The target is large ribosomal subunit protein uL24 from Caulobacter vibrioides.

Target sequence: MAAKIKKGDRVVVLAGKDKGKQGSVLQVLPKDNRVVVEGVNMVSRHTKPTQADPQGGIKNKEAALHVSNVAVVDSNGKPTRVGFKIEGDKKVRVAKTTGEVING

Starting binder: SEERDFRRALNLLRATRARVIEAGDYSLAMYMRAMDIHADFVDAYPGASDERRAALADLALDIMVAVQEGREQ

Predicted complex (target, then binder):
Amino acid sequence: MAAKIKKGDRVVVLAGKDKGKQGSVLQVLPKDNRVVVEGVNMVSRHTKPTQADPQGGIKNKEAALHVSNVAVVDSNGKPTRVGFKIEGDKKVRVAKTTGEVING
Amino acid sequence: SEERDFRRALNLLRATRARVIEAGDYSLAMYMRAMDIHADFVDAYPGASDERRAALADLALDIMVAVQEGREQ
């Protein structure tokens, strides 16, 4: 699968409790076809006390989303398909709606 | 069933696409319908396969983009 979504991309959430929200991709999990998006799909976890964190407790963090639940947004903040073009000696991603390069 | 609901979602998205592309209906209602059809399926079936998820998401996104492009003309 081509790397259409990369760390640092802005995406919009298409489904779930956060439908309509936008955020930056913090991590891509390519084996699972999932991504972690800043501020999206927040969950509370009980953490066990450890030597590194003896207090433990409830921690909030972003849980992963399936890639089909997000779309990359263009420079206008609108959902777009991702394409590719050659600029000089590089292959770069472009937003098909605007033709503008997507820089991660 | 998941299979029945998947086929229904595909048919609804295809009909929505026809309204947008063939009938020129670039309304926000068509945009939201496409998004909601995909979203309703994946919310109801969180275990659905990558293939089914992609089929609905790609079609929904195509429709949403088509509405946006039609409104810009």

Every structure and every change in binding described here is predicted, not measured.

Q: What do the binder swaps A to G at position 23, A to S at 39 and L to F at 61 do to predicted binding?

A: It becomes much weaker, with no reliable pose. In the parent (the best design so far, here the starting one), A39 rests against target A15, and L61 against target A71, P79, T80 and R81. A23 has no steady target contact, but glycine could loosen its helix. The three effects can't be separated.

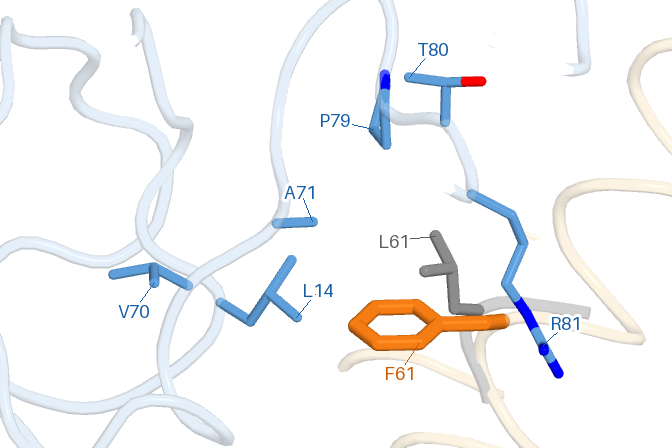
L to F at 61 near target A71, P79 and R81, with the old side chain gray, the new one orange and target residues blue. Only one of the repeated predictions is pictured each time, with dashes for its possible hydrogen bonds; the description keeps to bonds found in a majority of the models.

Q: How would D to T at position 36, D to P at 43 and D to E at 58 change modelled engagement?

A: They weaken it greatly, and the pose becomes uncertain. Threonine can't keep D36's salt bridge to target K19. Proline can't replace D43's hydrogen bond to the backbone of target G16, and may distort helix 2. D58 only grazed target R81.

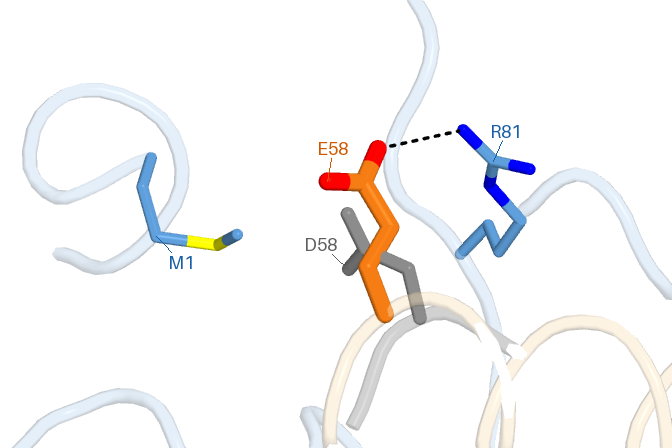
D to E at 58, with target M1 and R81.

Q: Are V to R at position 42, D to T at 58 and L to S at 61 favourable for predicted binding?

A: No, strongly unfavourable, and no convincing complex emerges. Small, polar serine probably leaves bare the target patch that L61 covered. V42 and D58 made only glancing contacts, though a bulky arginine at 42 might crowd target A15 and N69.

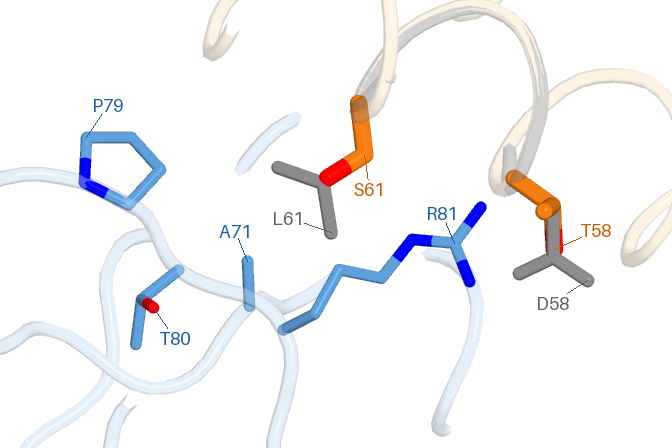
L to S at 61 and D to T at 58, with target A71, P79, T80 and R81.

Q: With R to G at position 53, D to N at 58 and V to A at 65, is the variant predicted to bind more or less strongly than the parent?

A: Much less strongly, with no settled placement. R53 lay against target H66 and V65 against target T97. Shrinking both plausibly costs packing, while asparagine removes a negative charge near target R81.

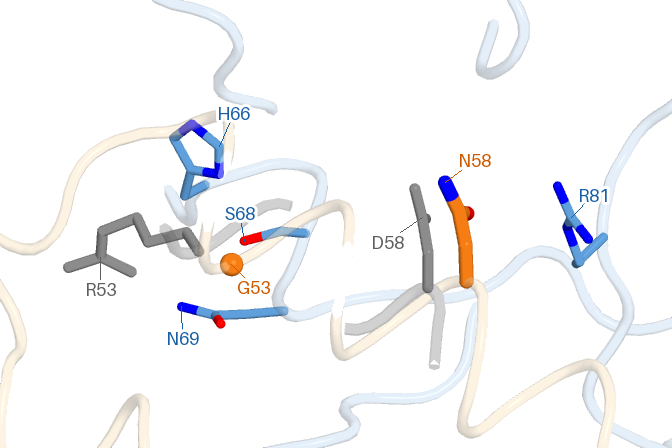
R to G at 53 and D to N at 58, with target H66, S68, N69 and R81.

Q: What happens to computed binding with D to Y at position 36, D to Y at 50 and R to L at 53?

A: It drops sharply, and the binder has no clear pose. Three charged residues give way to greasier ones. That may suit their polar partners poorly: D36 paired with target K19, D50 hydrogen-bonded to target N33 and H66, and R53 also touched that histidine.

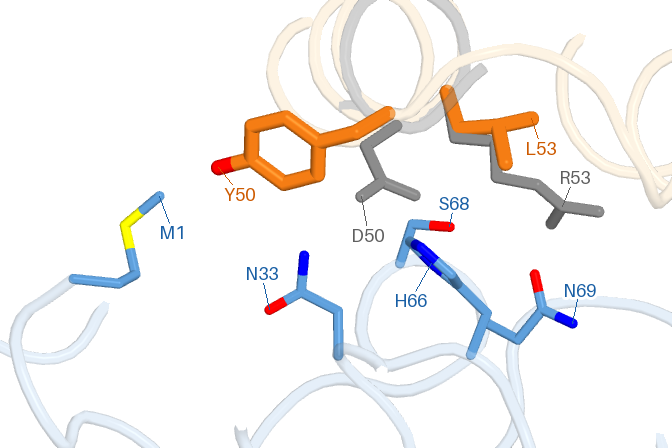
D to Y at 50 and R to L at 53, with target N33, H66, S68 and N69.

Q: How does predicted engagement respond to D to E at position 36, A to R at 39, R to Y at 53 and E to R at 72?

A: It weakens greatly, leaving the pose in doubt. E72 formed a salt bridge with target K78, and arginine at 39 replaces a small residue beside target A15, close to target K19. Both new arginines could be repelled by those lysines.

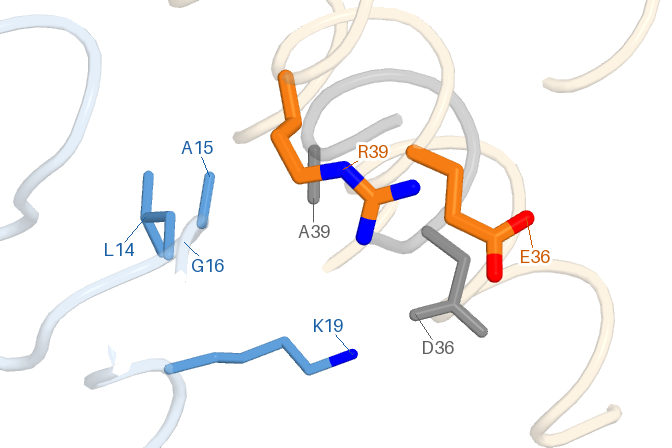
A to R at 39 and D to E at 36, with target A15, G16 and K19.

Q: Do M to L at position 35, H to F at 38, D to E at 62 and Q to M at 68 favour modelled binding?

A: No, they are very unfavourable, and no dependable pose results. M35 touched target K19, H38 brushed target L14, D62 paired with target R81, and Q68 lay along target K78. These are fairly mild swaps, and the old contacts don't explain the loss.

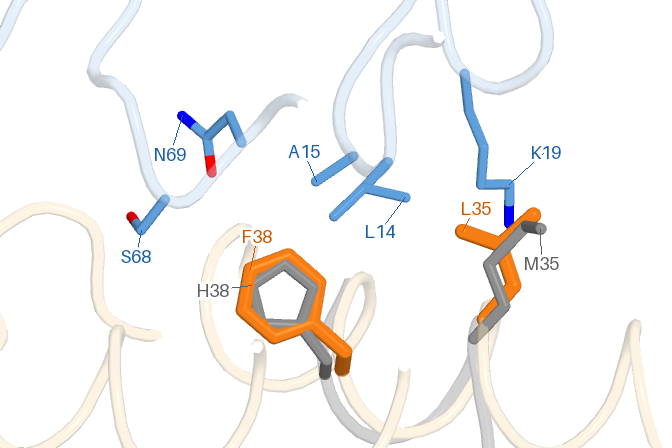
H to F at 38 and M to L at 35, with target L14, A15 and K19.

Q: Is the variant with A to P at position 39, D to A at 50 and Q to D at 68 a stronger or weaker predicted binder?

A: A much weaker one, with an uncertain placement. Proline could kink helix 2 where it meets target A15, and alanine can't make D50's hydrogen bonds to target N33 and H66. Any attraction between D68 and target K78 evidently doesn't compensate.

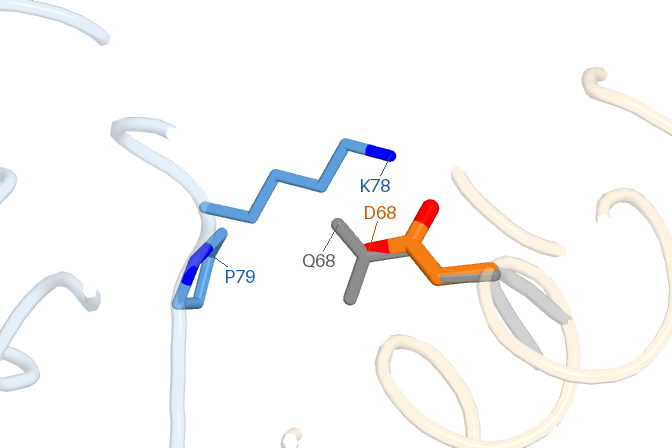
Q to D at 68, with target K78 and P79.

Q: What follows for predicted binding from D to N at position 43, A to D at 57 and L to V at 61?

A: It becomes far weaker, without a credible pose. Aspartate puts a charge where A57 nestled against target S68, and valine may be too short for L61's patch. Asparagine could in principle still bond to target G16.

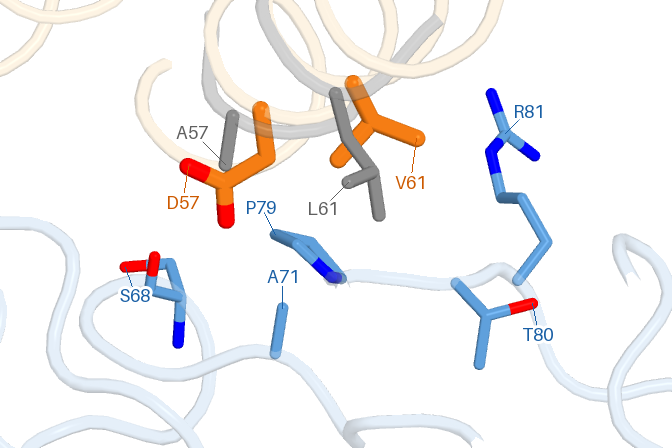
L to V at 61 and A to D at 57, with target S68, A71, P79 and R81.

Q: How would A to S at position 39, D to E at 43 and A to V at 57 change computed engagement?

A: They strengthen it, and this variant becomes the parent. S39 keeps the contact with target A15 and adds packing and a hydrogen bond to target K19. The longer E43 keeps the backbone bond to target G16 and now also lies against it. V57 still meets target S68, while L61 gains target L14 and loses P79. A closer fit at the target's A15 to K19 loop may explain the gain, though no swap is isolated.

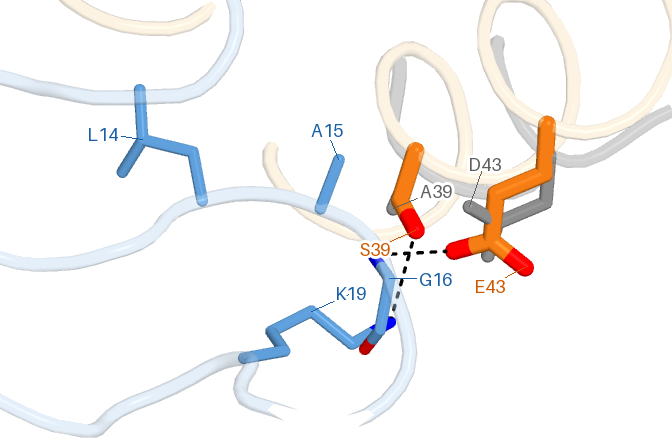
A to S at 39 and D to E at 43, with target A15, G16 and K19.

Q: Are H to Y at position 38, E to D at 43 and D to E at 50 favourable for predicted binding?

A: No, strongly unfavourable. Y38 keeps histidine's bond to the backbone of target S68 and adds contacts with target S68 and L14. But D43 no longer packs against target G16, and E50 bonds to target H66 without N33. Those small losses don't obviously account for so large a drop.

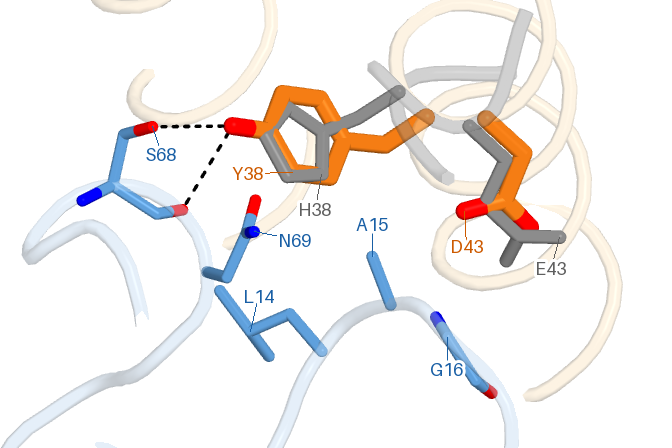
H to Y at 38 and E to D at 43, with target L14, G16 and S68.

Q: Do D to M at position 36, L to Q at 61 and Q to K at 68 make a stronger or weaker modelled binder?

A: A much weaker one, with no trustworthy pose. Polar glutamine probably suits target L14 and A71 less well than leucine did. Lysine brings a like charge up to target K78, and methionine gives up the salt bridge to target K19.

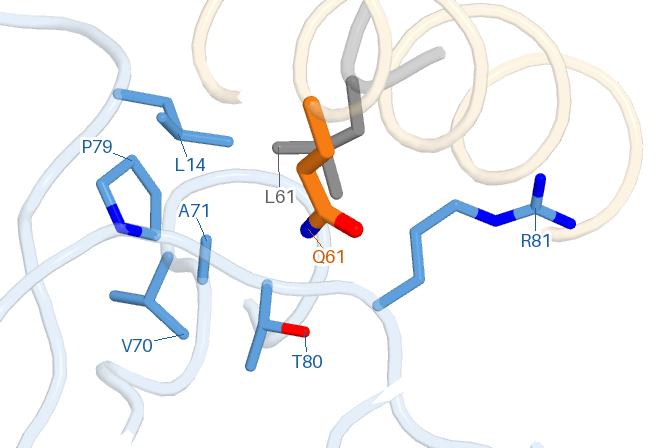
L to Q at 61, with target L14, A71 and R81.

Q: What do M to L at position 35, H to F at 38, A to D at 54 and L to F at 61 do to predicted binding?

A: It becomes stronger, and all four carry forward. L35 and F38 both settle against target L14. D54 makes a salt bridge and a backbone hydrogen bond with target R81, where alanine had no steady contact. F61 keeps target L14, A71 and R81 and extends over P79 and T80, while binder M64 and V65 also reach that proline.

Broader hydrophobic cover and the new charge pair plausibly outweigh the lost hydrogen bonds from H38 and D50. L35, F38 and F61 all appeared in earlier variants that fared badly, so context seems to matter.

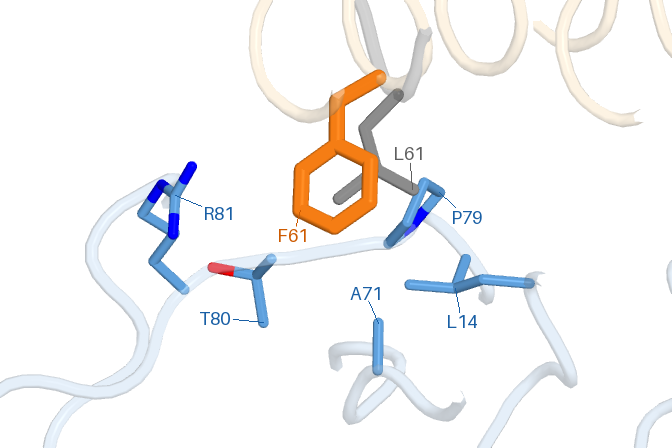
L to F at 61, with target L14, A71, P79, T80 and R81.

Q: How would L to E at position 12, D to S at 36 and A to R at 44 affect modelled engagement?

A: They weaken it greatly, and the pose is no longer reliable. Serine gives up D36's salt bridge to target K19. Neither L12 nor A44 steadily touched the target, so they might act through the binder's own fold. The contacts can't settle the cause.

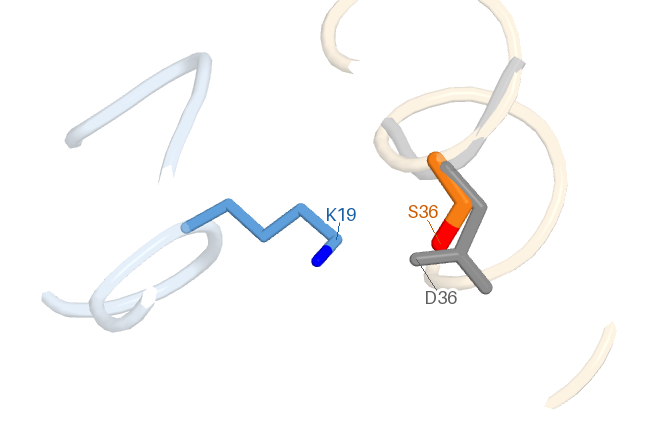
D to S at 36, with target K19.

Q: Are M to L at position 32, R to K at 53 and D to Y at 54 favourable for computed binding?

A: No, very unfavourable, with no clear placement. In this parent, M32 touches target K19 and R53 hydrogen-bonds to target S68 and N69, a network lysine may be unable to reproduce. Tyrosine also removes the charge that paired with target R81.

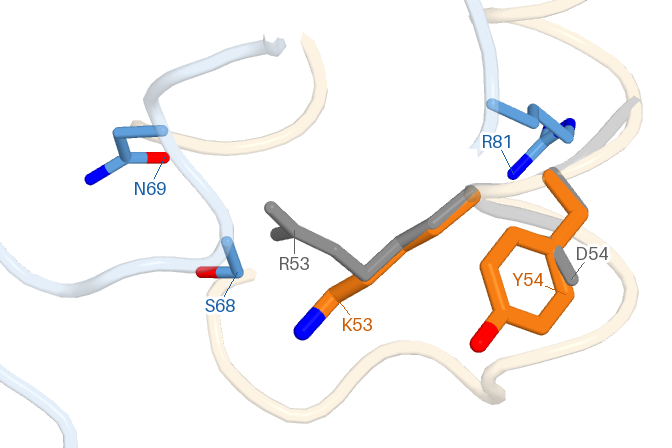
D to Y at 54 and R to K at 53, with target S68, N69 and R81.

Q: With V to K at position 57, F to L at 61 and Q to M at 68, is predicted binding stronger or weaker?

A: Neither; it is about the same, and the parent stays. L61 loses target P79 and T80, and M68 keeps target K78 but loses the bond to target G77's backbone. Meanwhile K57 reaches target L14 and bonds to target V70's backbone, and binder E69 gains a salt bridge to target K78. Gains and losses may simply cancel.

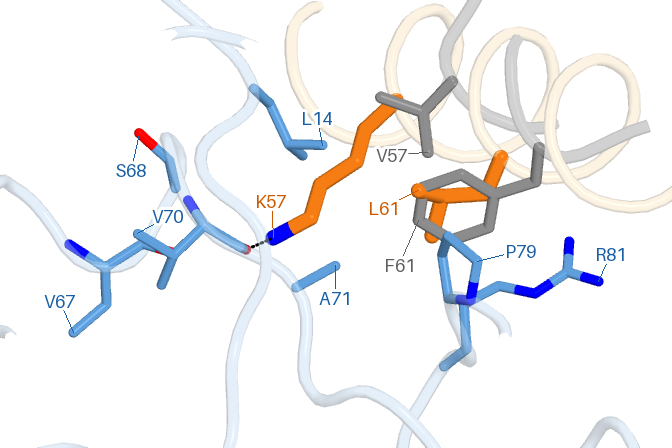
F to L at 61 and V to K at 57, with target L14, V70, A71 and P79.

Q: What do L to I at position 35, E to Q at 43, E to F at 69 and E to Q at 72 mean for predicted binding?

A: It falls steeply, with no firm pose. Three negative charges disappear, two of them beside target K78, where E72 made a salt bridge. Isoleucine's branching may also fit target L14 and K19 less well than leucine.

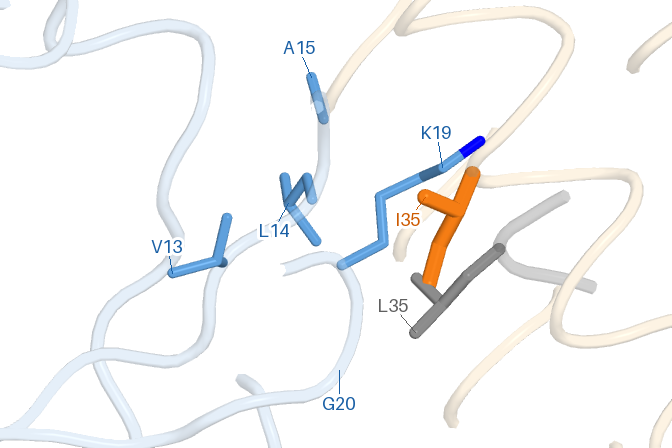
L to I at 35, with target L14, A15 and K19.

Q: How would D to S at position 36, A to V at 60 and D to E at 62 change modelled engagement?

A: They strengthen it, and all three are kept. S36 only grazes target K19, giving up the salt bridge, and positions 60 and 62 have no steady target contact before or after. The contacts don't explain the gain, but they suggest this salt bridge is dispensable here.

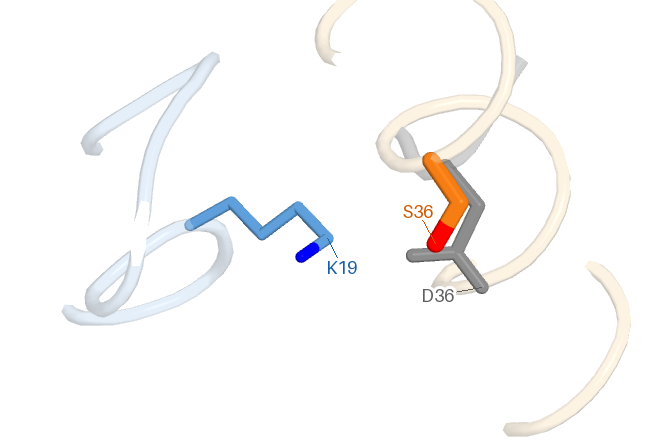
D to S at 36, with target K19.

That variant is the best overall, with a confidently modelled interface and much stronger predicted binding than the start.

Final binder: SEERDFRRALNLLRATRARVIEAGDYSLAMYMRALSIFSDFVEAYPGASDERRDALVDLVFEIMVAVQEGREQ

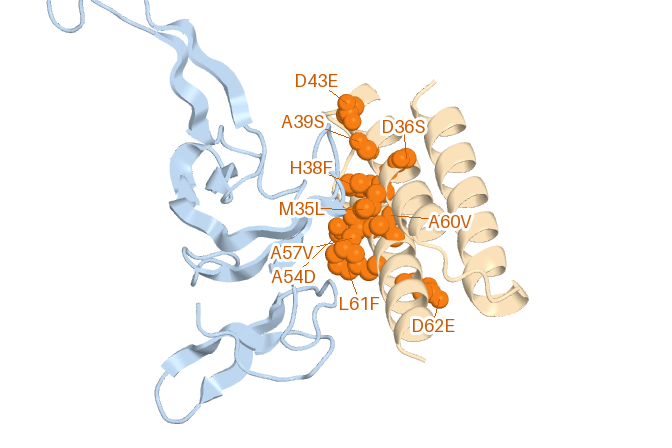
The whole final complex, with the target pale blue, the binder pale orange and side chains that differ from the start as orange spheres.

So what does this target want? The predictions favor a hydrophobic centre with polar edges, though swaps always came in groups, so individual roles are inferred. Binder L35, F38, F61 and M64 surround target L14, and F61, M64 and V65 cover target P79. Position 61 seems to need a large hydrophobic side chain: phenylalanine, or leucine with other contacts compensating.

On helix 2, the predictions favor a small serine at 39 and glutamate at 43 against the target's A15 and G16, with M32 and L35 along target K19. On helix 3, they favor arginine at 53 for bonding to target S68 and N69, aspartates at 54 and 58 for target R81, and Q68, E69 and E72 around target K78.

They argue against proline or glycine in the helices, small or polar residues at 61, positive charges facing the target's lysines, and stripping the acids that face target K78 and R81.